Notes on a minibinder for serine acetyltransferase

The binder covers a largely hydrophobic surface of serine acetyltransferase from Pseudomonadota, made up of an N-terminal helix, the loops that follow it and a short β-strand. The binder has 82 residues, forming a strand and three helices. All structures here are models, and whether a mutation strengthens, weakens or preserves binding is judged by computation, not measurement.

Target sequence: MGATFLARLITDIAHSRTGIDIHPGAQIGGSFFIDHGTGVFIGETTVIGERVRLYQAVTLGARSLPSDAQGALIKGNRRHPISETDIVIYAGATVLGRVTIGRGSSIGGNVWLTHDVPPGSAIPQAHSRTTGRNE

Starting binder: QHHFHFYIESKNKRNNIILLFYIIKEYNKREKDKKFKRLLELIEKIIKKDPNIFDDDDDDDDDEEIKKLIKEVKKLYKEIQQ

Structure prediction before any mutation:
Amino acid sequence: MGATFLARLITDIAHSRTGIDIHPGAQIGGSFFIDHGTGVFIGETTVIGERVRLYQAVTLGARSLPSDAQGALIKGNRRHPISETDIVIYAGATVLGRVTIGRGSSIGGNVWLTHDVPPGSAIPQAHSRTTGRNE
Amino acid sequence: QHHFHFYIESKNKRNNIILLFYIIKEYNKREKDKKFKRLLELIEKIIKKDPNIFDDDDDDDDDEEIKKLIKEVKKLYKEIQQ
């Protein structure tokens, strides 16, 4: 199967030459922008709306897979983020699990995000803490 | 500064492979390795000749020109890895 070989080749080259790892199962809407792109990971069940911009080292990944009471992994689930439309995700942000980033939101750099974000949210950039707190 | 704007709406796994190819091409547009540049040219020729090549069925068995191009890609990639 020549098409299977070609698909694997393209995926391998993309990973090795650009550092961009977009799983073929992800659903990506139109006008998708990748700015600088190195280190971007987009997992298999990710849904991305229209006009979404990602910067380098952004992860749209799964949390630890849920287990039932017997410790068995729950398979076949939708486990990656949903980004609605008109979203910007700044460099180094990590978004894990089946959470929804509401339309028009911006996710600041180096943020660790595991919960839904309401539409129009502006999540500030993460900082190294020394002592004080901002409001 | 690599800014990629893709108008491709991806509704299935196969369209993401085409997206990945154009990302590779943009990231490597200043590439000087003639073999690698030729590799990307061959791949793009295949995609343009059969835009549905990555669809879920096995529909490429009948096109002899595409088969020849894929053989050239295989040979060239093997040379690049050595």
């Amino acid at each position: 199967m020549g098409a299977t070989f070609l698909a694997r080749l393209i995926t391998d080259i993309a990973h090795s030459r650009t550092g961009i790892d977009i799983h073929p199962g992800a659903q990506i809407g139109g006008s998708f922008f990748i700015d600088h792109g190195t280190g971007v990971f987009i997992g298999e069940t990710t849904v991305i709306g229209e006009r979404v911009r990602l910067y380098q080292a952004v992860t749209l990944g799964a949390r630890s897979l849920p287990s039932d009471a017997q410790g068995a992994l729950i398979k076949g689930n939708r486990r990656h983020p949903i980004s609605e439309t008109d979203i910007v995700i700044y460099a180094g942000a990590t978004v894990l699990g089946r959470v929804t980033i509401g339309r028009g939101s911006s996710i600041g750099g180096n943020v660790w995000l595991t919960h839904d974000v309401p539409p129009g949210s502006a999540i500030p950039q993460a900082h190294s803490r020394t002592t004080g707190r901002n409001e | 500064q690599h800014h990629f704007h893709f108008y491709i709406e991806s509704k299935n796994k196969r369209n993401n492979i085409i997206l990945l190819f154009y990302i590779i091409k943009e990231y490597n547009k200043r590439e000087k390795d003639k073999k690698f540049k030729r590799l990307l040219e061959l791949i793009e020729k295949i995609i343009k000749k059969d835009p549905n090549i990555f669809d879920d069925d096995d529909d490429d068995d009948d096109d002899e020109e595409i088969k020849k191009l894929i053989k050239e890609v295989k040979k060239l990639y093997k040379e690049i890895q050595q």

The binder's N-terminal segment runs along the target's strand, Ser31 to Asp35, while its helices gather around the target's Leu6, Ile10, Ile13 and Arg17. This design is the current lead at the outset, and each variant is built on the lead of the moment.

Logged Phe36→Met with Leu39→Gln. Predicted affinity for the target: maintained. In the binder's second helix, methionine rests against the target's Ile13 and Arg17 as phenylalanine does, which suggests that this site does not need a ring. Position 39 only grazes the target with either side chain. Neither mutation is kept.

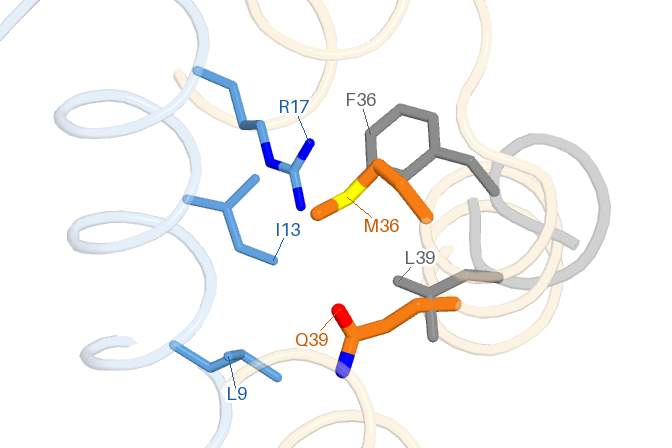
Phe36→Met and Leu39→Gln near the target's Leu9, Ile13 and Arg17, with old side chains in gray, new ones in orange and target residues in blue. Each close-up shows one of several predicted models, with close polar atoms joined by dashes; the text counts only contacts that most of the models share.

The predicted affinity conferred by Leu19→Val with Asp58→Gln about equals that of the current lead. Valine, in the first helix, is too short to keep leucine's contact with the target's Phe32, and loop position 58 loses a faint touch on the target's Met1. Both contacts appear dispensable here. The lead stands.

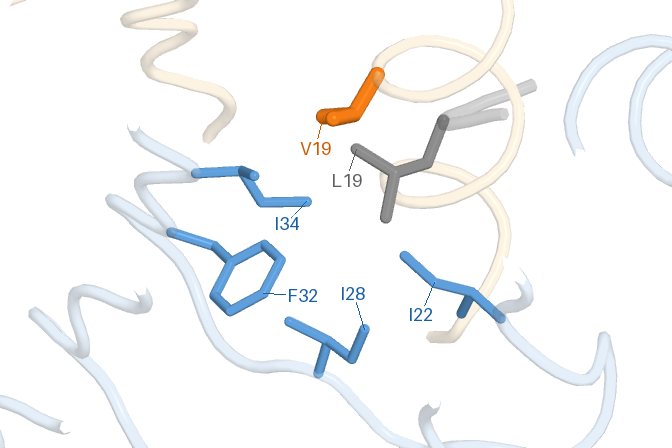
Leu19→Val beside the target's Ile22, Ile28, Phe32 and Ile34.

Computationally, the binder carrying Phe4→Tyr and Leu20→Met binds comparably to the current lead. Near the N-terminus, tyrosine keeps the backbone hydrogen bond to the target's Ile34. Methionine in the first helix still covers the target's Thr11 and Ala14, though it lets go of Ile22. Both swaps largely conserve side-chain character, and neither is carried forward.

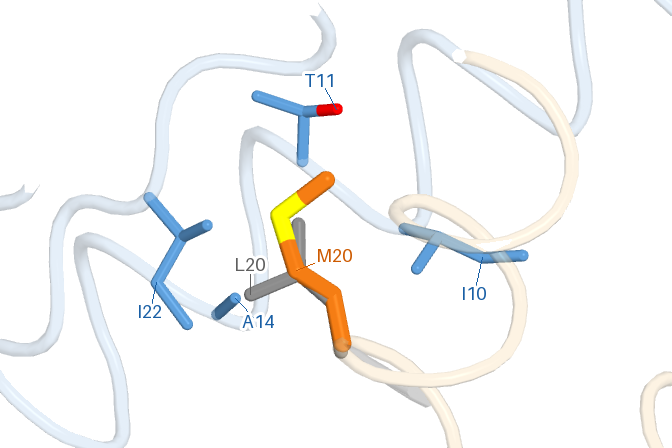
Leu20→Met among the target's Ile10, Thr11, Ala14 and Ile22.

Logged His2→Pro with Phe36→Met. Predicted affinity: maintained. Proline, which has no amide hydrogen, loses the backbone hydrogen bond between the binder's tip and the target's His36. Methionine again fills in against the target's Ile13 and Arg17, and the binder's Asp33 gains a salt bridge to that arginine, perhaps offsetting the loss. The lead is unchanged.

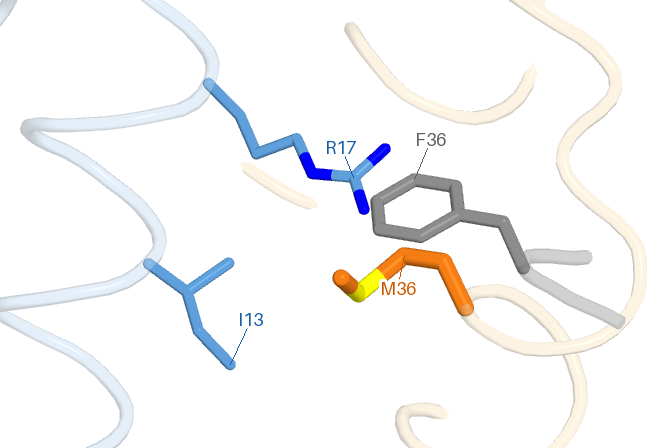
Phe36→Met against the target's Ile13 and Arg17.

The predicted affinity conferred by Ile8→Ser with Ile17→Tyr exceeds that of the current lead. In the binder's strand, Ile8 only brushes the target's loop from Ile28 to Gly30, whereas Ser8 forms backbone hydrogen bonds with the target's Ser31 and Phe32. The pairing also shifts, so that binder Phe4 bonds to target His36 and binder Phe6 to target Ile34. In the first helix, Tyr17 keeps the target's Ala7 and trades Ile10 for Pro24, whose ring suits an aromatic partner. Either mutation could be responsible, and both enter the new lead.

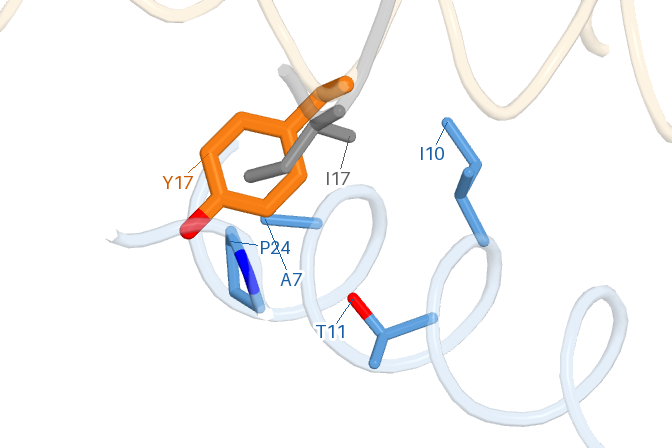
Ile17→Tyr near the target's Ala7, Ile10, Thr11 and Pro24.

Computationally, the binder carrying Leu19→Val and Phe54→Ile binds less well than the current lead. From a binder loop, Phe54 spans the target's Leu6, Ala7 and Ile10, while isoleucine reaches only Leu6. Position 19 has little contact either way, and valine was tolerated there earlier, so the lost ring is the likelier cause. Both are dropped.

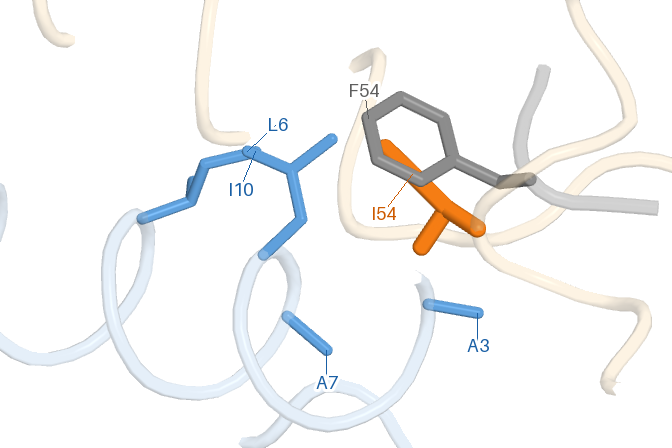
Phe54→Ile facing the target's Ala3, Leu6, Ala7 and Ile10.

Logged His5→Arg with Tyr77→Trp. Predicted affinity: improved. In the strand, histidine's hydrogen bond to the target's Asp35 gives way to a salt bridge, and arginine's long chain also lies against the target's Phe33. The target's Arg53 is close by, but the like charge seems tolerable. In the third helix, the larger indole covers the target's Ile13 as well as Leu9. Both changes plausibly help, and the pair makes the new lead.

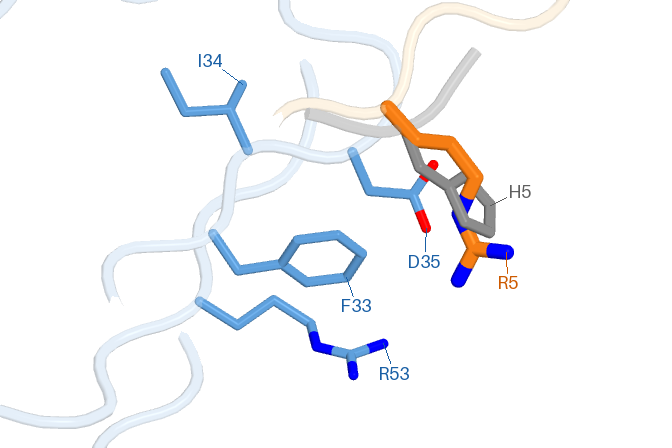
His5→Arg with the target's Phe33, Ile34, Asp35 and Arg53.

The predicted affinity conferred by Arg5→Ile with Phe21→Tyr trails that of the current lead. Isoleucine cannot pair with the charge on the target's Asp35 and only skims the strand, and the neighboring binder Phe4 loses its hold on target His36. In the first helix, Tyr21 sits more loosely than phenylalanine on the target's Ile10, a poor partner for a hydroxyl. Either change may contribute, and neither is kept.

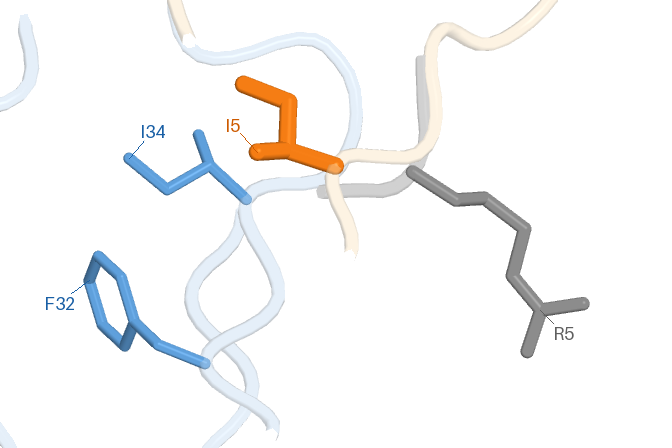
Arg5→Ile near the target's Phe32 and Ile34, with the old binder laid onto the new pose.

Computationally, the binder carrying Asn12→Ser and Tyr17→Leu binds less favorably than the current lead. Loop position 12 loses its backbone hydrogen bond to the target's Ile28, and binder Ser8 loses its bond to target Ser31. Leucine touches the target's Ala7 and Pro24 just as tyrosine does, so the contacts do not show whether the ring matters. The lead stays.

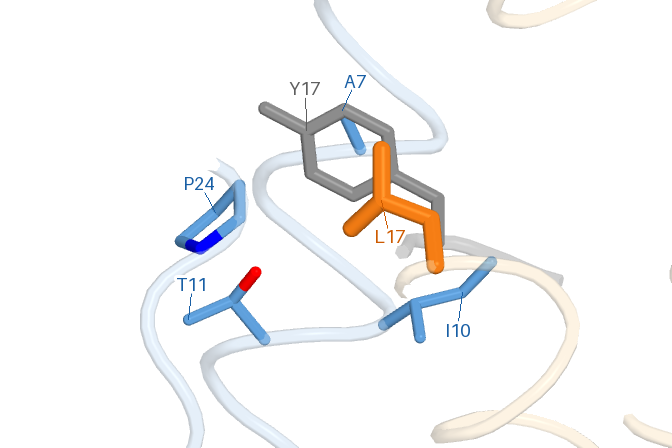
Tyr17→Leu near the target's Ala7, Ile10, Thr11 and Pro24.

Logged Tyr17→Ala with Ile23→Phe. Predicted affinity: much worsened. Alanine keeps the target's Ala7 but cannot reach Pro24. Further along the first helix, Ile23 lightly touches the target's Thr18, Ile20, Ile22 and Ile34, while phenylalanine presses on Thr18 and Ile20. Binder Phe4 and Phe6 lose packing, so the new ring may be crowding its neighbors, though the truncation at 17 could matter as much. Both are discarded.

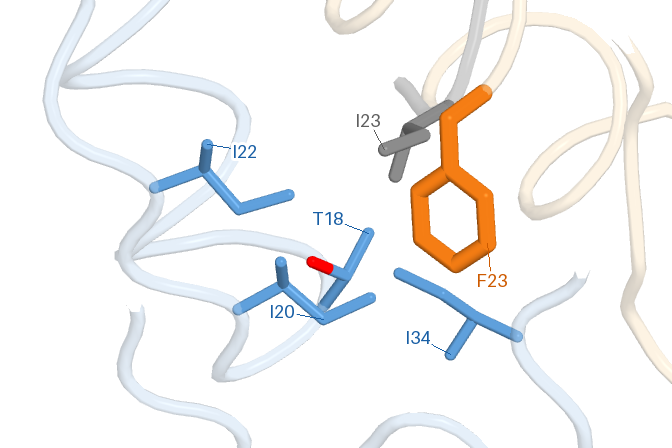
Ile23→Phe among the target's Thr18, Ile20, Ile22 and Ile34.

The predicted affinity conferred by Leu19→Ile with Ile23→Val falls far below that of the current lead. These first-helix residues make firmer contacts than before, Ile19 with the target's Ile28 and Val23 with its Ile20, so local packing does not explain the drop. Along the strand, however, binder Tyr7 and Glu9 lose hydrogen bonds to target Ser31. Small changes in the helix may disturb how the strand sits. The lead is retained.

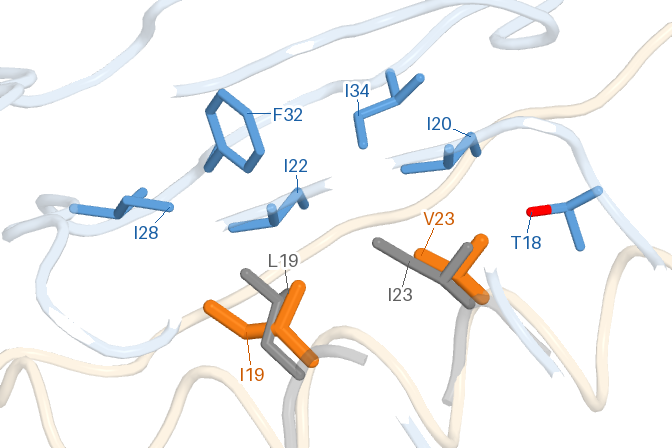
Ile23→Val and Leu19→Ile beside the target's Thr18, Ile20, Ile22, Ile28, Phe32 and Ile34.

Computationally, the binder carrying Phe4→Glu and Phe21→Leu binds far less well than the current lead. Phe4 nestles among the target's Ile20, Ile34, His36 and Gly37. Glutamate, whose charge suits this largely nonpolar site poorly, makes only a backbone hydrogen bond, now to Ile34. The binder's Arg5 also loses its salt bridge, and Leu21 scarcely reaches the target's Ile10. Disrupted strand pairing probably accounts for much of the loss, and neither mutation is kept.

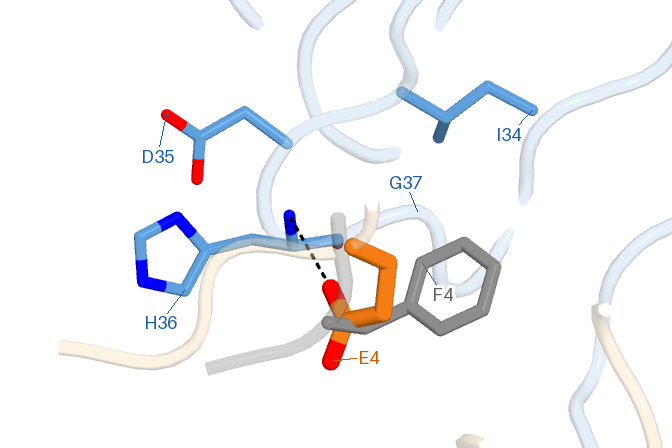
Phe4→Glu near the target's Ile34, Asp35, His36 and Gly37, with the old binder laid onto the new pose.

Logged Ser8→Tyr with Ile53→Trp. Predicted affinity: worsened. Tyr8 keeps the backbone bonds to the target's Ser31 and Phe32, and in the loop Trp53 turns a glancing contact into packing on the target's Gly2, Ala3 and Leu6. Binder Glu9, Asn12 and Tyr27 lose hydrogen bonds, but the contacts give no clear cause. Added bulk brings no net benefit here, and the lead holds.

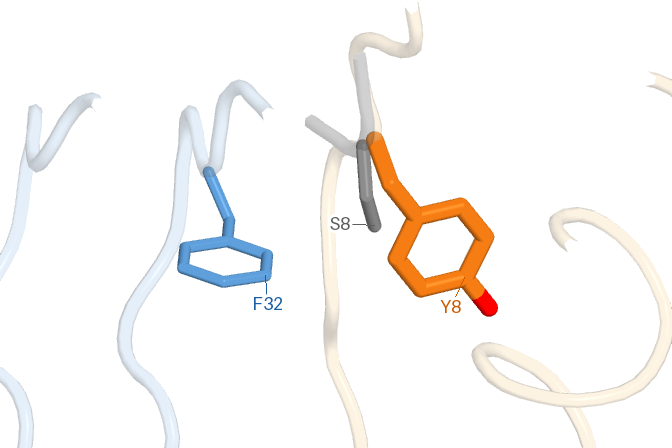
Ser8→Tyr beside the target's Phe32.

The predicted affinity conferred by Lys13→Pro with Asp61→Val surpasses that of the current lead. Both are loop positions with no stable target contact beforehand. Afterward, Pro13 just brushes the target's Gln27 and Val61 remains free. Binder Leu19 settles onto target Ile28, yet the same hydrogen bonds vanish as in the previous variant, so contacts explain little. Proline may stiffen the turn into the first helix, and valine removes a charge from an aspartate-rich loop. Both join the lead.

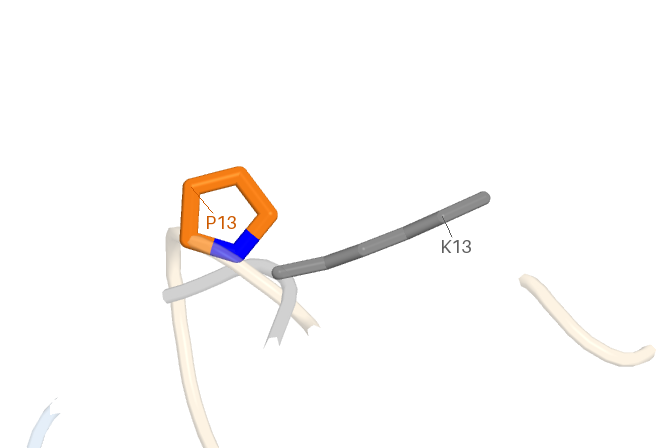
Lys13→Pro, with no target residue close enough to be drawn.

Computationally, the binder carrying Glu9→Asp and Phe54→His binds much less favorably than the current lead. Just past the strand, the shorter aspartate loses glutamate's hydrogen bond to the target's Ser31. The more polar histidine leaves the target's Leu6, Ala7 and Ile10 and only grazes Ala3. Taken with the isoleucine result, this suggests that position 54 needs a large nonpolar ring, although Asp9 may share the blame. Neither is kept.

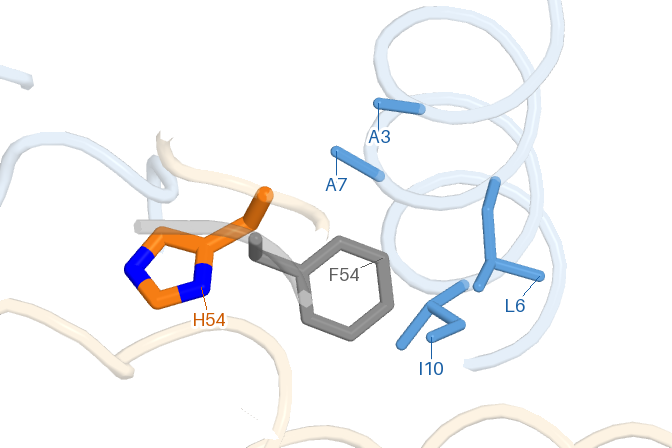
Phe54→His facing the target's Ala3, Leu6, Ala7 and Ile10.

Logged Lys11→Val with Asn16→Tyr. Predicted affinity: much worsened. In the loop, valine gives up lysine's salt bridge to the target's Glu50 and its contact with Gly29, though binder Arg14 picks up Glu50. Early in the first helix, Asn16 hydrogen bonds to the target's backbone at His23, Pro24 and Ala26. Tyrosine swaps this for a bond to Ile22 and some packing, while binder Tyr17 loses Pro24. A compact amide seems better matched to this exposed backbone. The lead is unchanged.

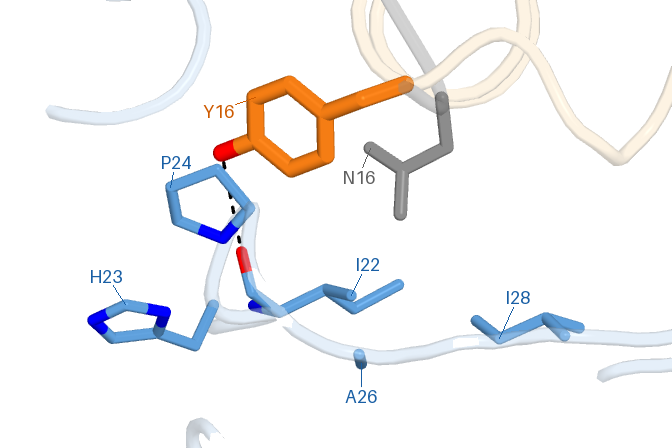
Asn16→Tyr near the target's Ile22, His23, Pro24, Ala26 and Ile28.

The best design overall carries His5→Arg, Ile8→Ser, Lys13→Pro, Ile17→Tyr, Asp61→Val and Tyr77→Trp. It is predicted to bind far better than the starting binder, with a confidently modelled interface.

Final binder: QHHFRFYSESKNPRNNYILLFYIIKEYNKREKDKKFKRLLELIEKIIKKDPNIFDDDDDDVDDEEIKKLIKEVKKLWKEIQQ

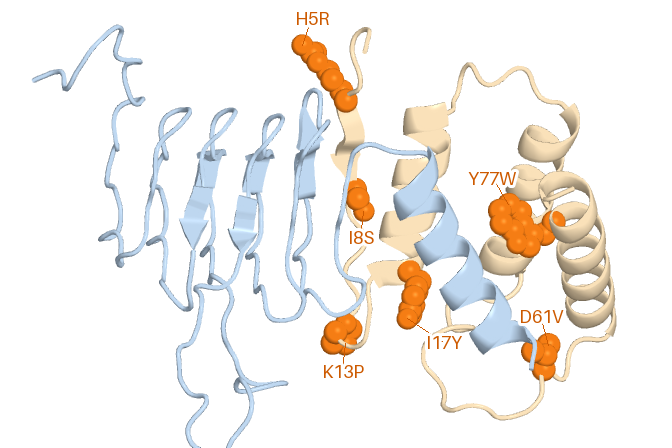
The whole final complex, with the target in pale blue, the binder in pale orange and side chains that differ from the start as orange spheres.

Because the mutations come in pairs, preferences at single positions remain inferences. The predictions favor a binder strand paired with the target from Ser31 to His36, with an aromatic residue at binder position 4, arginine at 5 facing target Asp35, and a small serine at 8. Beyond the strand, they favor Glu9 reaching target Ser31, Lys11 facing target Glu50, and proline at 13. The target's loop around Pro24 is best met by the binder's Asn16 and Tyr17.

Against the target's helix, the predictions favor large hydrophobic side chains: binder Phe54 over Leu6, Ala7 and Ile10, binder Phe21 on Ile10, and binder Trp77 on Leu9 and Ile13. Methionine appears acceptable at binder positions 20 and 36. The models argue against a charge at position 4, an aliphatic residue at 5, smaller or more polar residues at 54, and resizing Ile23. They also argue against adding bulk simply to gain contact, especially where it displaces hydrogen bonds to the target's backbone.